# Designing a minibinder against a propanediol utilization kinase

The target was a propanediol utilization kinase from Streptococcus, possibly a single domain of it. The site was a mostly helical surface with adjoining loops. Every structure here was predicted and every binding outcome inferred from those predictions; nothing was measured.

Target sequence: MSRSHWYSCPGSCGELFQGVKDGQEFLLTYGINRKSYARLVREEEETNCSPGEKVSKVLKQLAPLKDGWKLEKKSTLPIGKGMSSSTADMLAGLQALAVFQNRYLTAEELTTFCCQIEPTDSIAFADWTVINPLTGQILFQTDWKPEIYVYILEPRKTEWTVDLARMTESPSYPIQASQALLDYFKEACRSKNEVLLGQIATTSALLNNTRLPKPYLEDIITLVNQLGLLGVNVAHSGTVVGILMTKSQLPLISVIEANFSKGEIGKYYDQRYLSKICFEGVRRVKGG

Starting binder: MSKREQEYRTTKAQADFLLRKLEEAAGEILSDPDSTSDEMAEAMRQATNEALEYLNELRRKAA

Modelled complex:
Amino acid sequence: MSRSHWYSCPGSCGELFQGVKDGQEFLLTYGINRKSYARLVREEEETNCSPGEKVSKVLKQLAPLKDGWKLEKKSTLPIGKGMSSSTADMLAGLQALAVFQNRYLTAEELTTFCCQIEPTDSIAFADWTVINPLTGQILFQTDWKPEIYVYILEPRKTEWTVDLARMTESPSYPIQASQALLDYFKEACRSKNEVLLGQIATTSALLNNTRLPKPYLEDIITLVNQLGLLGVNVAHSGTVVGILMTKSQLPLISVIEANFSKGEIGKYYDQRYLSKICFEGVRRVKGG
Amino acid sequence: MSKREQEYRTTKAQADFLLRKLEEAAGEILSDPDSTSDEMAEAMRQATNEALEYLNELRRKAA
Repeated sequence: MSRSHWYSCPGSCGELFQGVKDGQEFLLTYGINRKSYARLVREEEETNCSPGEKVSKVLKQLAPLKDGWKLEKKSTLPIGKGMSSSTADMLAGLQALAVFQNRYLTAEELTTFCCQIEPTDSIAFADWTVINPLTGQILFQTDWKPEIYVYILEPRKTEWTVDLARMTESPSYPIQASQALLDYFKEACRSKNEVLLGQIATTSALLNNTRLPKPYLEDIITLVNQLGLLGVNVAHSGTVVGILMTKSQLPLISVIEANFSKGEIGKYYDQRYLSKICFEGVRRVKGG
Repeated sequence: MSKREQEYRTTKAQADFLLRKLEEAAGEILSDPDSTSDEMAEAMRQATNEALEYLNELRRKAA
């Protein structure tokens, strides 16, 4: 055997929502159709992509690599924009290594490993899962799988390097207002209410603008409301913005483009593309 | 932070206004066992719209 199977993990377009309740941070990260991939290969194999320092560190916490083997990583996820690139790489690498050693890690175990490297997200889970990003503790999980699409607004710029305070340590962040988001999310899941879900995301995005502003966010929300779209989410510690919409609303993308393509909003968010929200988590790639 | 990002930062006054509206809506809706998810969605939508209108008022006064 000269190669293991490929394992994949989706990236994200930031968080559907994030906040603080009872002194604990919480977030939910949804998956998109761009992924990170990892496998083990013989050390003499030619590969063009180093796994990176964070992946190397997290793999050492799981197990040493067998002599003569190395990790191969492939990803199209942009770095430094809040699209879960680092976490997706680590998760795919962890499961590839685990299975190579006759283990299989749960999404919760995978997430716990990532928390030891950096604050993480919930992209390892196939079901939507609210976690504490500092500990990996599951706060809520649902089997509700709404059919939602995200029109991703990806700015070209990745130069935001400000030392961003945690929400619990940011004086302007309205912790108490964010606390209710988790309870509203539980109700949206119980009632399967996509409109409430979109309002939760939009509220979370506005609250985070006190901490890490997204240029033109208010104008984007105004347009979304005028078009009757579900809502807007953000990368709470990154730069991407997502416009949430139902399948029947996809024709309205042409109206969004008419508003953006010749103005300052589209100049700033200069890469724009659609993804269906996916419920995959970490998985083995079939046929690979 | 770039100049442009600073120009779009939500001020403390704006955040406090949004917070008060959300706390009023959340307190009433979550404490009422008869509240529906549609009522929750509408309350949140109203709070968001009031925050956006407040921001627009601040922009007009600054012009």

The 63-residue binder laid two helices against the site. Helix 1 passed target residues Q176, L207 and T210, while helix 2 ran from N193 past Q199 to E218. Each step made replacements in the parent, the best design up to that point. Below, residues numbered above 100 always belong to the target.

## The two helices and their connecting loop

The first step was L19→W + T48→I. Binder L19 had rested on target Q176 and A177, and T48 on L206. The variant was a much poorer predicted binder, with no reliable placement on the target. Tryptophan's bulk may have caused crowding, but the two replacements could not be judged separately.

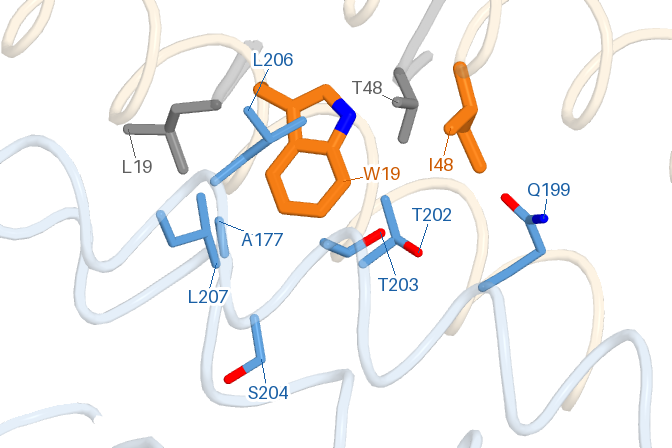
L19→W + T48→I laid onto the parent's pose near target A177 and L206, with old side chains gray, new ones orange and target residues blue. Here and below, any dashes link polar atoms that lie close in one sampled model; some don't hold up in repeat predictions, and the text doesn't count them.

Next came E23→S + S37→N. E23 had only grazed Q176, whereas S37 lay against E187 and N193 and hydrogen-bonded to S191 and N193. The predicted effect was strongly negative. No dependable pose emerged, and the closely engaged serine seemed the likelier loss.

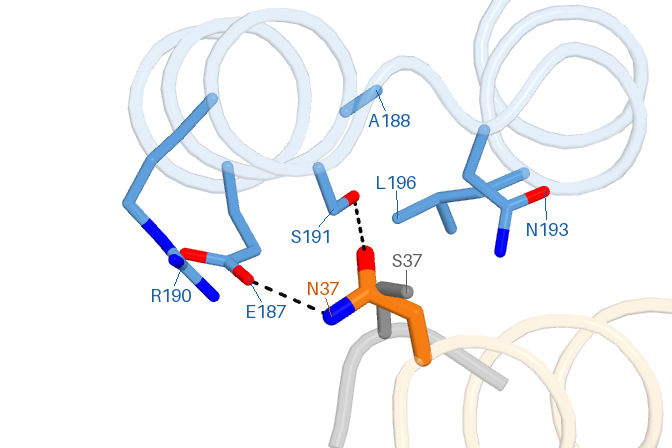
S37→N beside target E187, S191 and N193.

L52→Y replaced a helix 2 leucine that sat against target E218 and I221. This was predicted to be very harmful, leaving the binder's position uncertain. The longer, rigid ring probably did not fit the space leucine had filled.

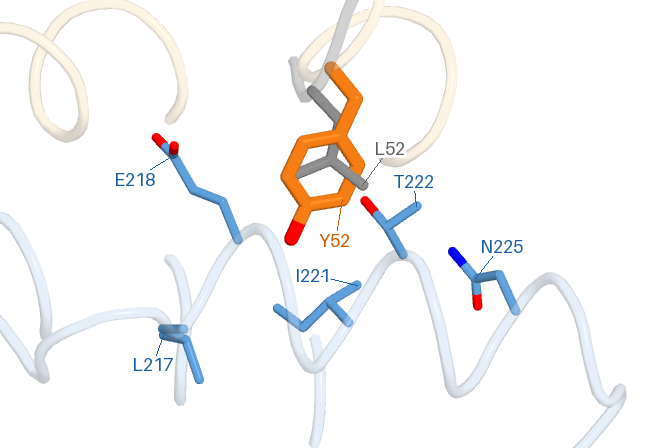
L52→Y beside target E218, I221 and N225.

I29→P changed a loop residue with no persistent target contact. The result was a better predicted binder and became the parent. P29 made no lasting contact either, and binder M1 and R4 lost their hold on P213 and Y216, so the contacts did not explain the gain. Proline restricts the backbone and may have steadied the loop.

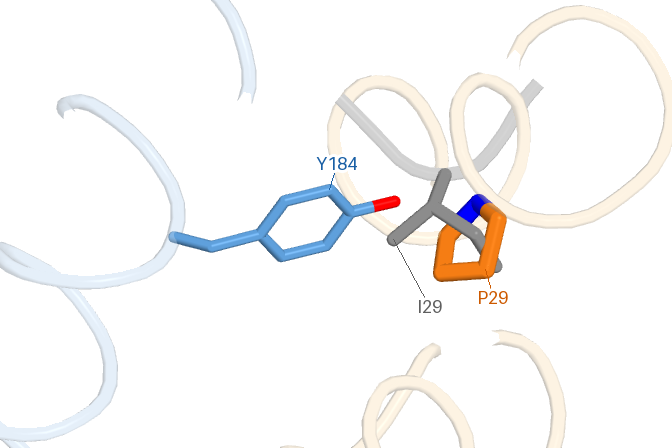
I29→P with target Y184.

In E23→P + R45→F, the glutamate had brushed Q176, while the arginine had packed against Q199 and made a backbone hydrogen bond to it. The predicted effect was strongly negative. The binder adopted a different pose, with P23 on target P251 and F45 on Y149, L274 and S275. Proline may have distorted helix 1, or the exposed phenylalanine may have favored another surface.

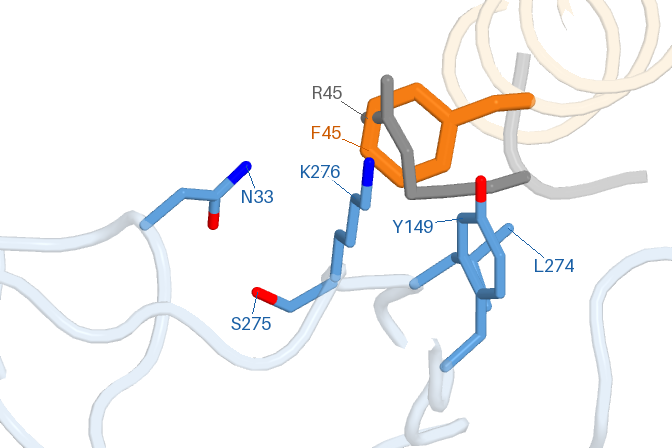
R45→F with the old binder laid onto the new pose, near target Y149, L274 and S275.

## Contacts around target L207 and N193

The following step was A15→Q + L55→Y. A15 had scarcely reached L207 and T210, and L55 had leaned on E218. The pair was predicted to be helpful and was carried forward. Q15 packed on L207 and hydrogen-bonded to its backbone, while Y55 stayed on E218. Binder T11 gained contact with N209, though R59 lost its salt bridge to E218. Glutamine's reach and polar tip offered a plausible explanation, but tyrosine may also have contributed.

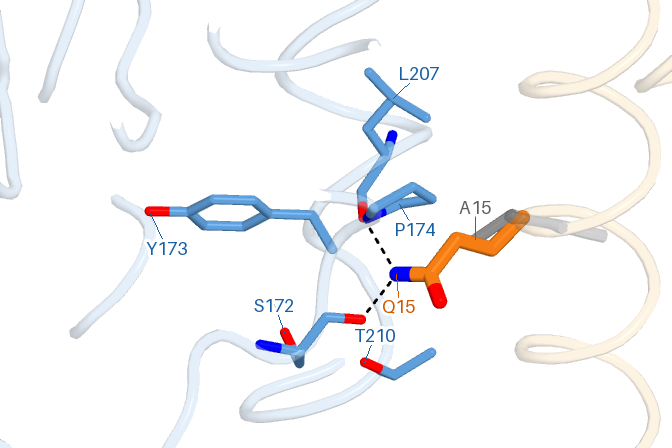
A15→Q among target P174, L207 and T210.

S37→N was then tried alone, again replacing the serine bonded to S191 and N193. It gave a much poorer predicted binder that found no convincing pose, so this replacement could have accounted for the earlier paired result. Asparagine can also form hydrogen bonds, which suggested that serine's size and geometry mattered.

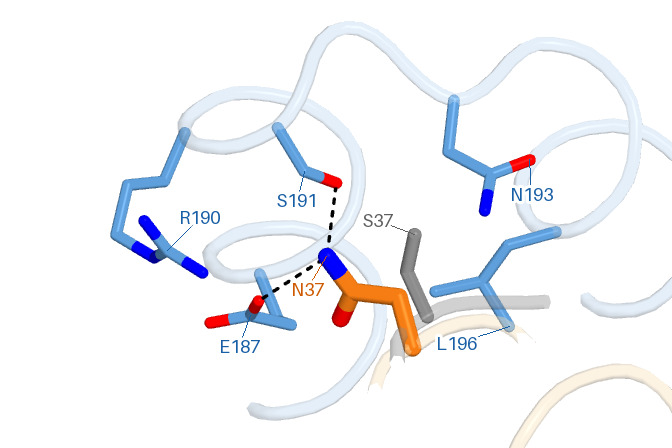
S37→N near target E187, S191, N193 and L196.

## The middle of the interface

E23→Y + T48→I altered a glutamate now lacking steady contact and a threonine resting on T203 and L206. The predicted effect was negative. Y23 found no regular partner, and I48 touched T202 and L206. Binder Q15 and L18 stopped packing on L207, and L52 on L206. The larger isoleucine may have nudged the helices out of place, although it was never tested alone.

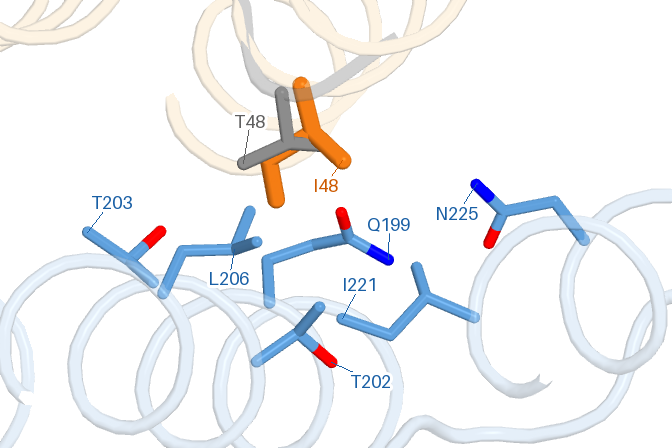
T48→I beside target T202, T203 and L206.

T10→F + A26→L enlarged two helix 1 residues. T10 by then had no consistent contact, and A26 only skimmed Y184. The combination was predicted to be very harmful. The binder shifted, bringing F10 onto E218 and L26 onto A177 and Y184. Y8 and R9 picked up contacts, but T11 left N209 and T210, and Q15 lost its bond to L207. The added bulk may have displaced the helix.

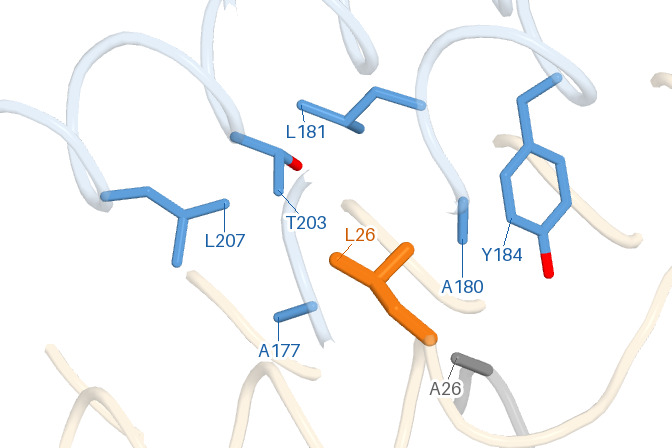
A26→L with the old binder laid onto the new pose, near target A177 and Y184.

With L18→Y + E23→A, the leucine had covered L206 and L207, and the glutamate had no stable partner. This was a poorer predicted binder. In a shifted pose, Y18 kept L206 and hydrogen-bonded to E218, while A23 grazed A177. Binder A25 and L30 gained contacts, but the T11 contacts and the Q15 bond to L207 disappeared. Leucine probably suited this nonpolar patch better than a ring with a polar tip.

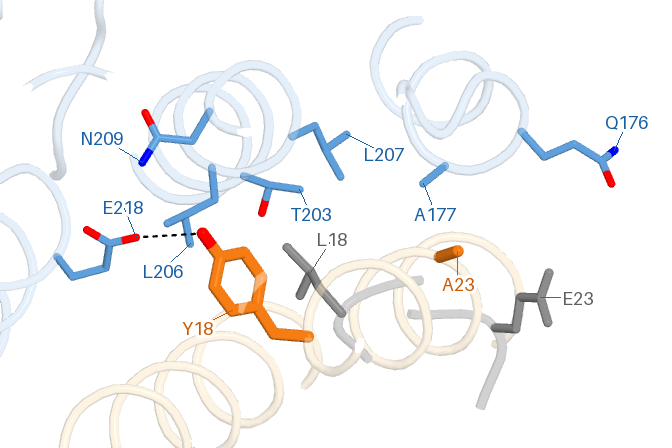
L18→Y + E23→A near target A177, L206, L207 and E218.

## Helix 1 by target P174, and the start of helix 2

The next step combined Q15→R + L19→S + M40→K + Y55→L. Q15 had bonded to L207, L19 had lain on P174 and A177, M40 on E187, and Y55 on E218. Together the replacements were predicted to be harmful. R15 bonded to the T210 backbone instead, S19 kept only P174, K40 moved to Y184, and L55 remained on E218. The R59 salt bridge returned, but T11, T48 and L52 lost packing. Losing the L207 bond was one possible cause among several.

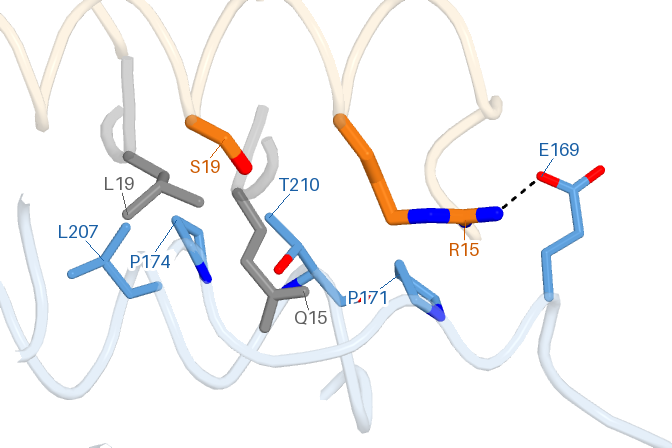
Q15→R + L19→S with the old binder laid onto the new pose, near target P174, L207 and T210.

Q15→N shortened the side chain that packed on L207 and bonded to its backbone. The predicted effect was negative. N15 rested on T210 without that bond, and binder L52 lost L206. Asparagine has the same amide but one carbon less, so reach was probably what it lacked.

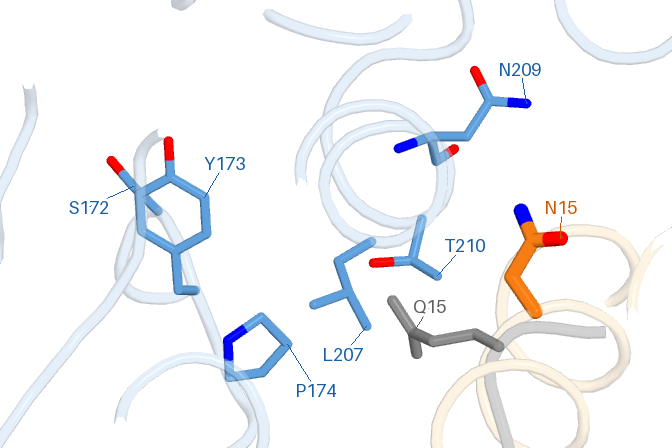
Q15→N among target P174, L207 and T210.

S37→D returned to the serine nestled against E187, S191 and N193. The variant was a far poorer predicted binder and could not be placed reliably. Aspartate may have been repelled by E187, but neutral asparagine had fared badly too, making excess size or a lost hydroxyl the likelier shared cause.

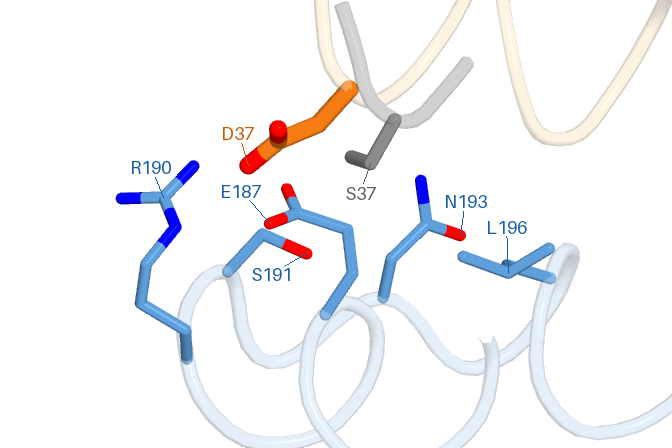
S37→D laid onto the parent's pose, beside target E187, S191 and N193.

Then came T10→F + Q14→L + L19→S + D38→E. T10 had no steady partner, Q14 lightly touched L206 and E218, L19 sat on P174 and A177, and D38 hydrogen-bonded to N193. This set was a better predicted binder and became the parent. L14 packed on L206, and Q15 added a hydrogen bond to T210, although L52 lost L206. F10 had no lasting contact, S19 brushed P174, A177 and L207, and E38 merely grazed N193. Leucine against leucine was an appealing explanation, but no replacement was isolated.

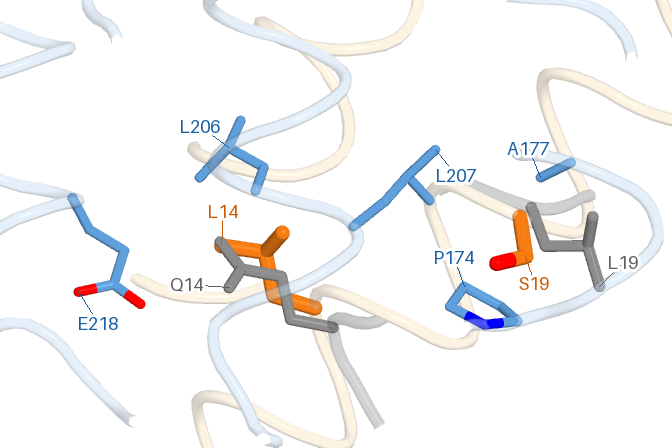
L19→S + Q14→L near target P174, A177 and L206.

S19→D + A26→L changed the lightly engaged serine and an alanine now without regular contact. The pair was predicted to be harmful. D19 packed on P174 and Q176 and bonded to the backbone of Q176 and A177. L26 packed on A180 and Y184 and made a backbone bond to Y184. Despite these and other gains, binder Y8, T11 and K12 lost contacts with the target's N209–T210 loop. Helix 1 may have been drawn away from that loop, as it apparently was in the other step containing A26→L.

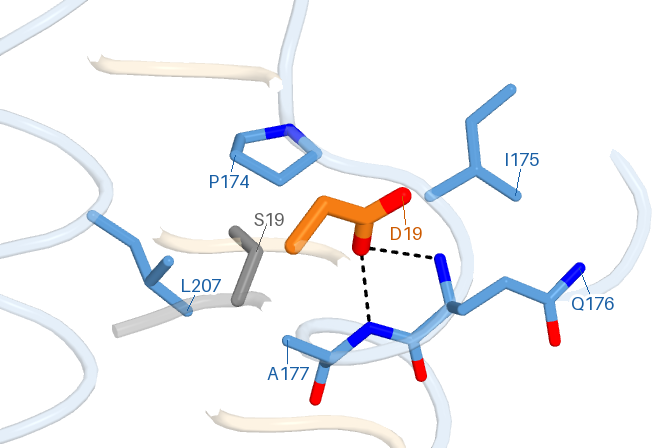
S19→D beside target P174, Q176 and A177.

## What the predictions favored

The best design carried T10→F + Q14→L + A15→Q + L19→S + I29→P + D38→E + L55→Y. It was a far better predicted binder than the start, with a confidently modelled interface.

Final binder: MSKREQEYRFTKALQDFLSRKLEEAAGEPLSDPDSTSEEMAEAMRQATNEALEYYNELRRKAA

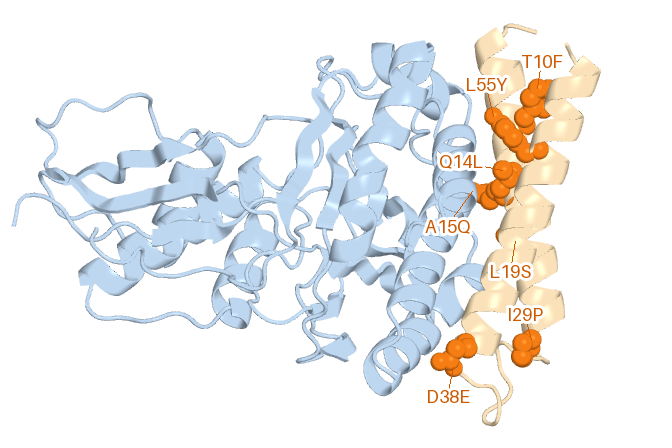
The final complex, with the target pale blue, the binder pale orange and side chains that differ from the start as orange spheres.

The clearest preferences were for binder S37, a small hydroxyl side chain bonding to target S191 and N193, and for Q15, an amide long enough to reach the L207 backbone. Leucine was preferred to tyrosine at binder position 52, near E218, and proline to isoleucine in the loop at 29.

Much of the remaining modelled interface was nonpolar. Binder L14, L18 and L22 covered target L206 and L207, while M40, A41 and M44 lay along Y184, V195, L196 and I200. T48 fitted against T203 and L206, R45 against Q199, and N49 bonded to N225. These roles rested on contacts or combined replacements, so they were less certain.

The predictions favored keeping helix 1 against the target's N209–T210 loop, since new contacts elsewhere did not make up for leaving it. They argued against asparagine or aspartate at binder position 37, a shorter amide at 15 and tyrosine at 52. More tentatively, they discouraged added bulk at 18, 19, 26 and 48, and proline within helix 1.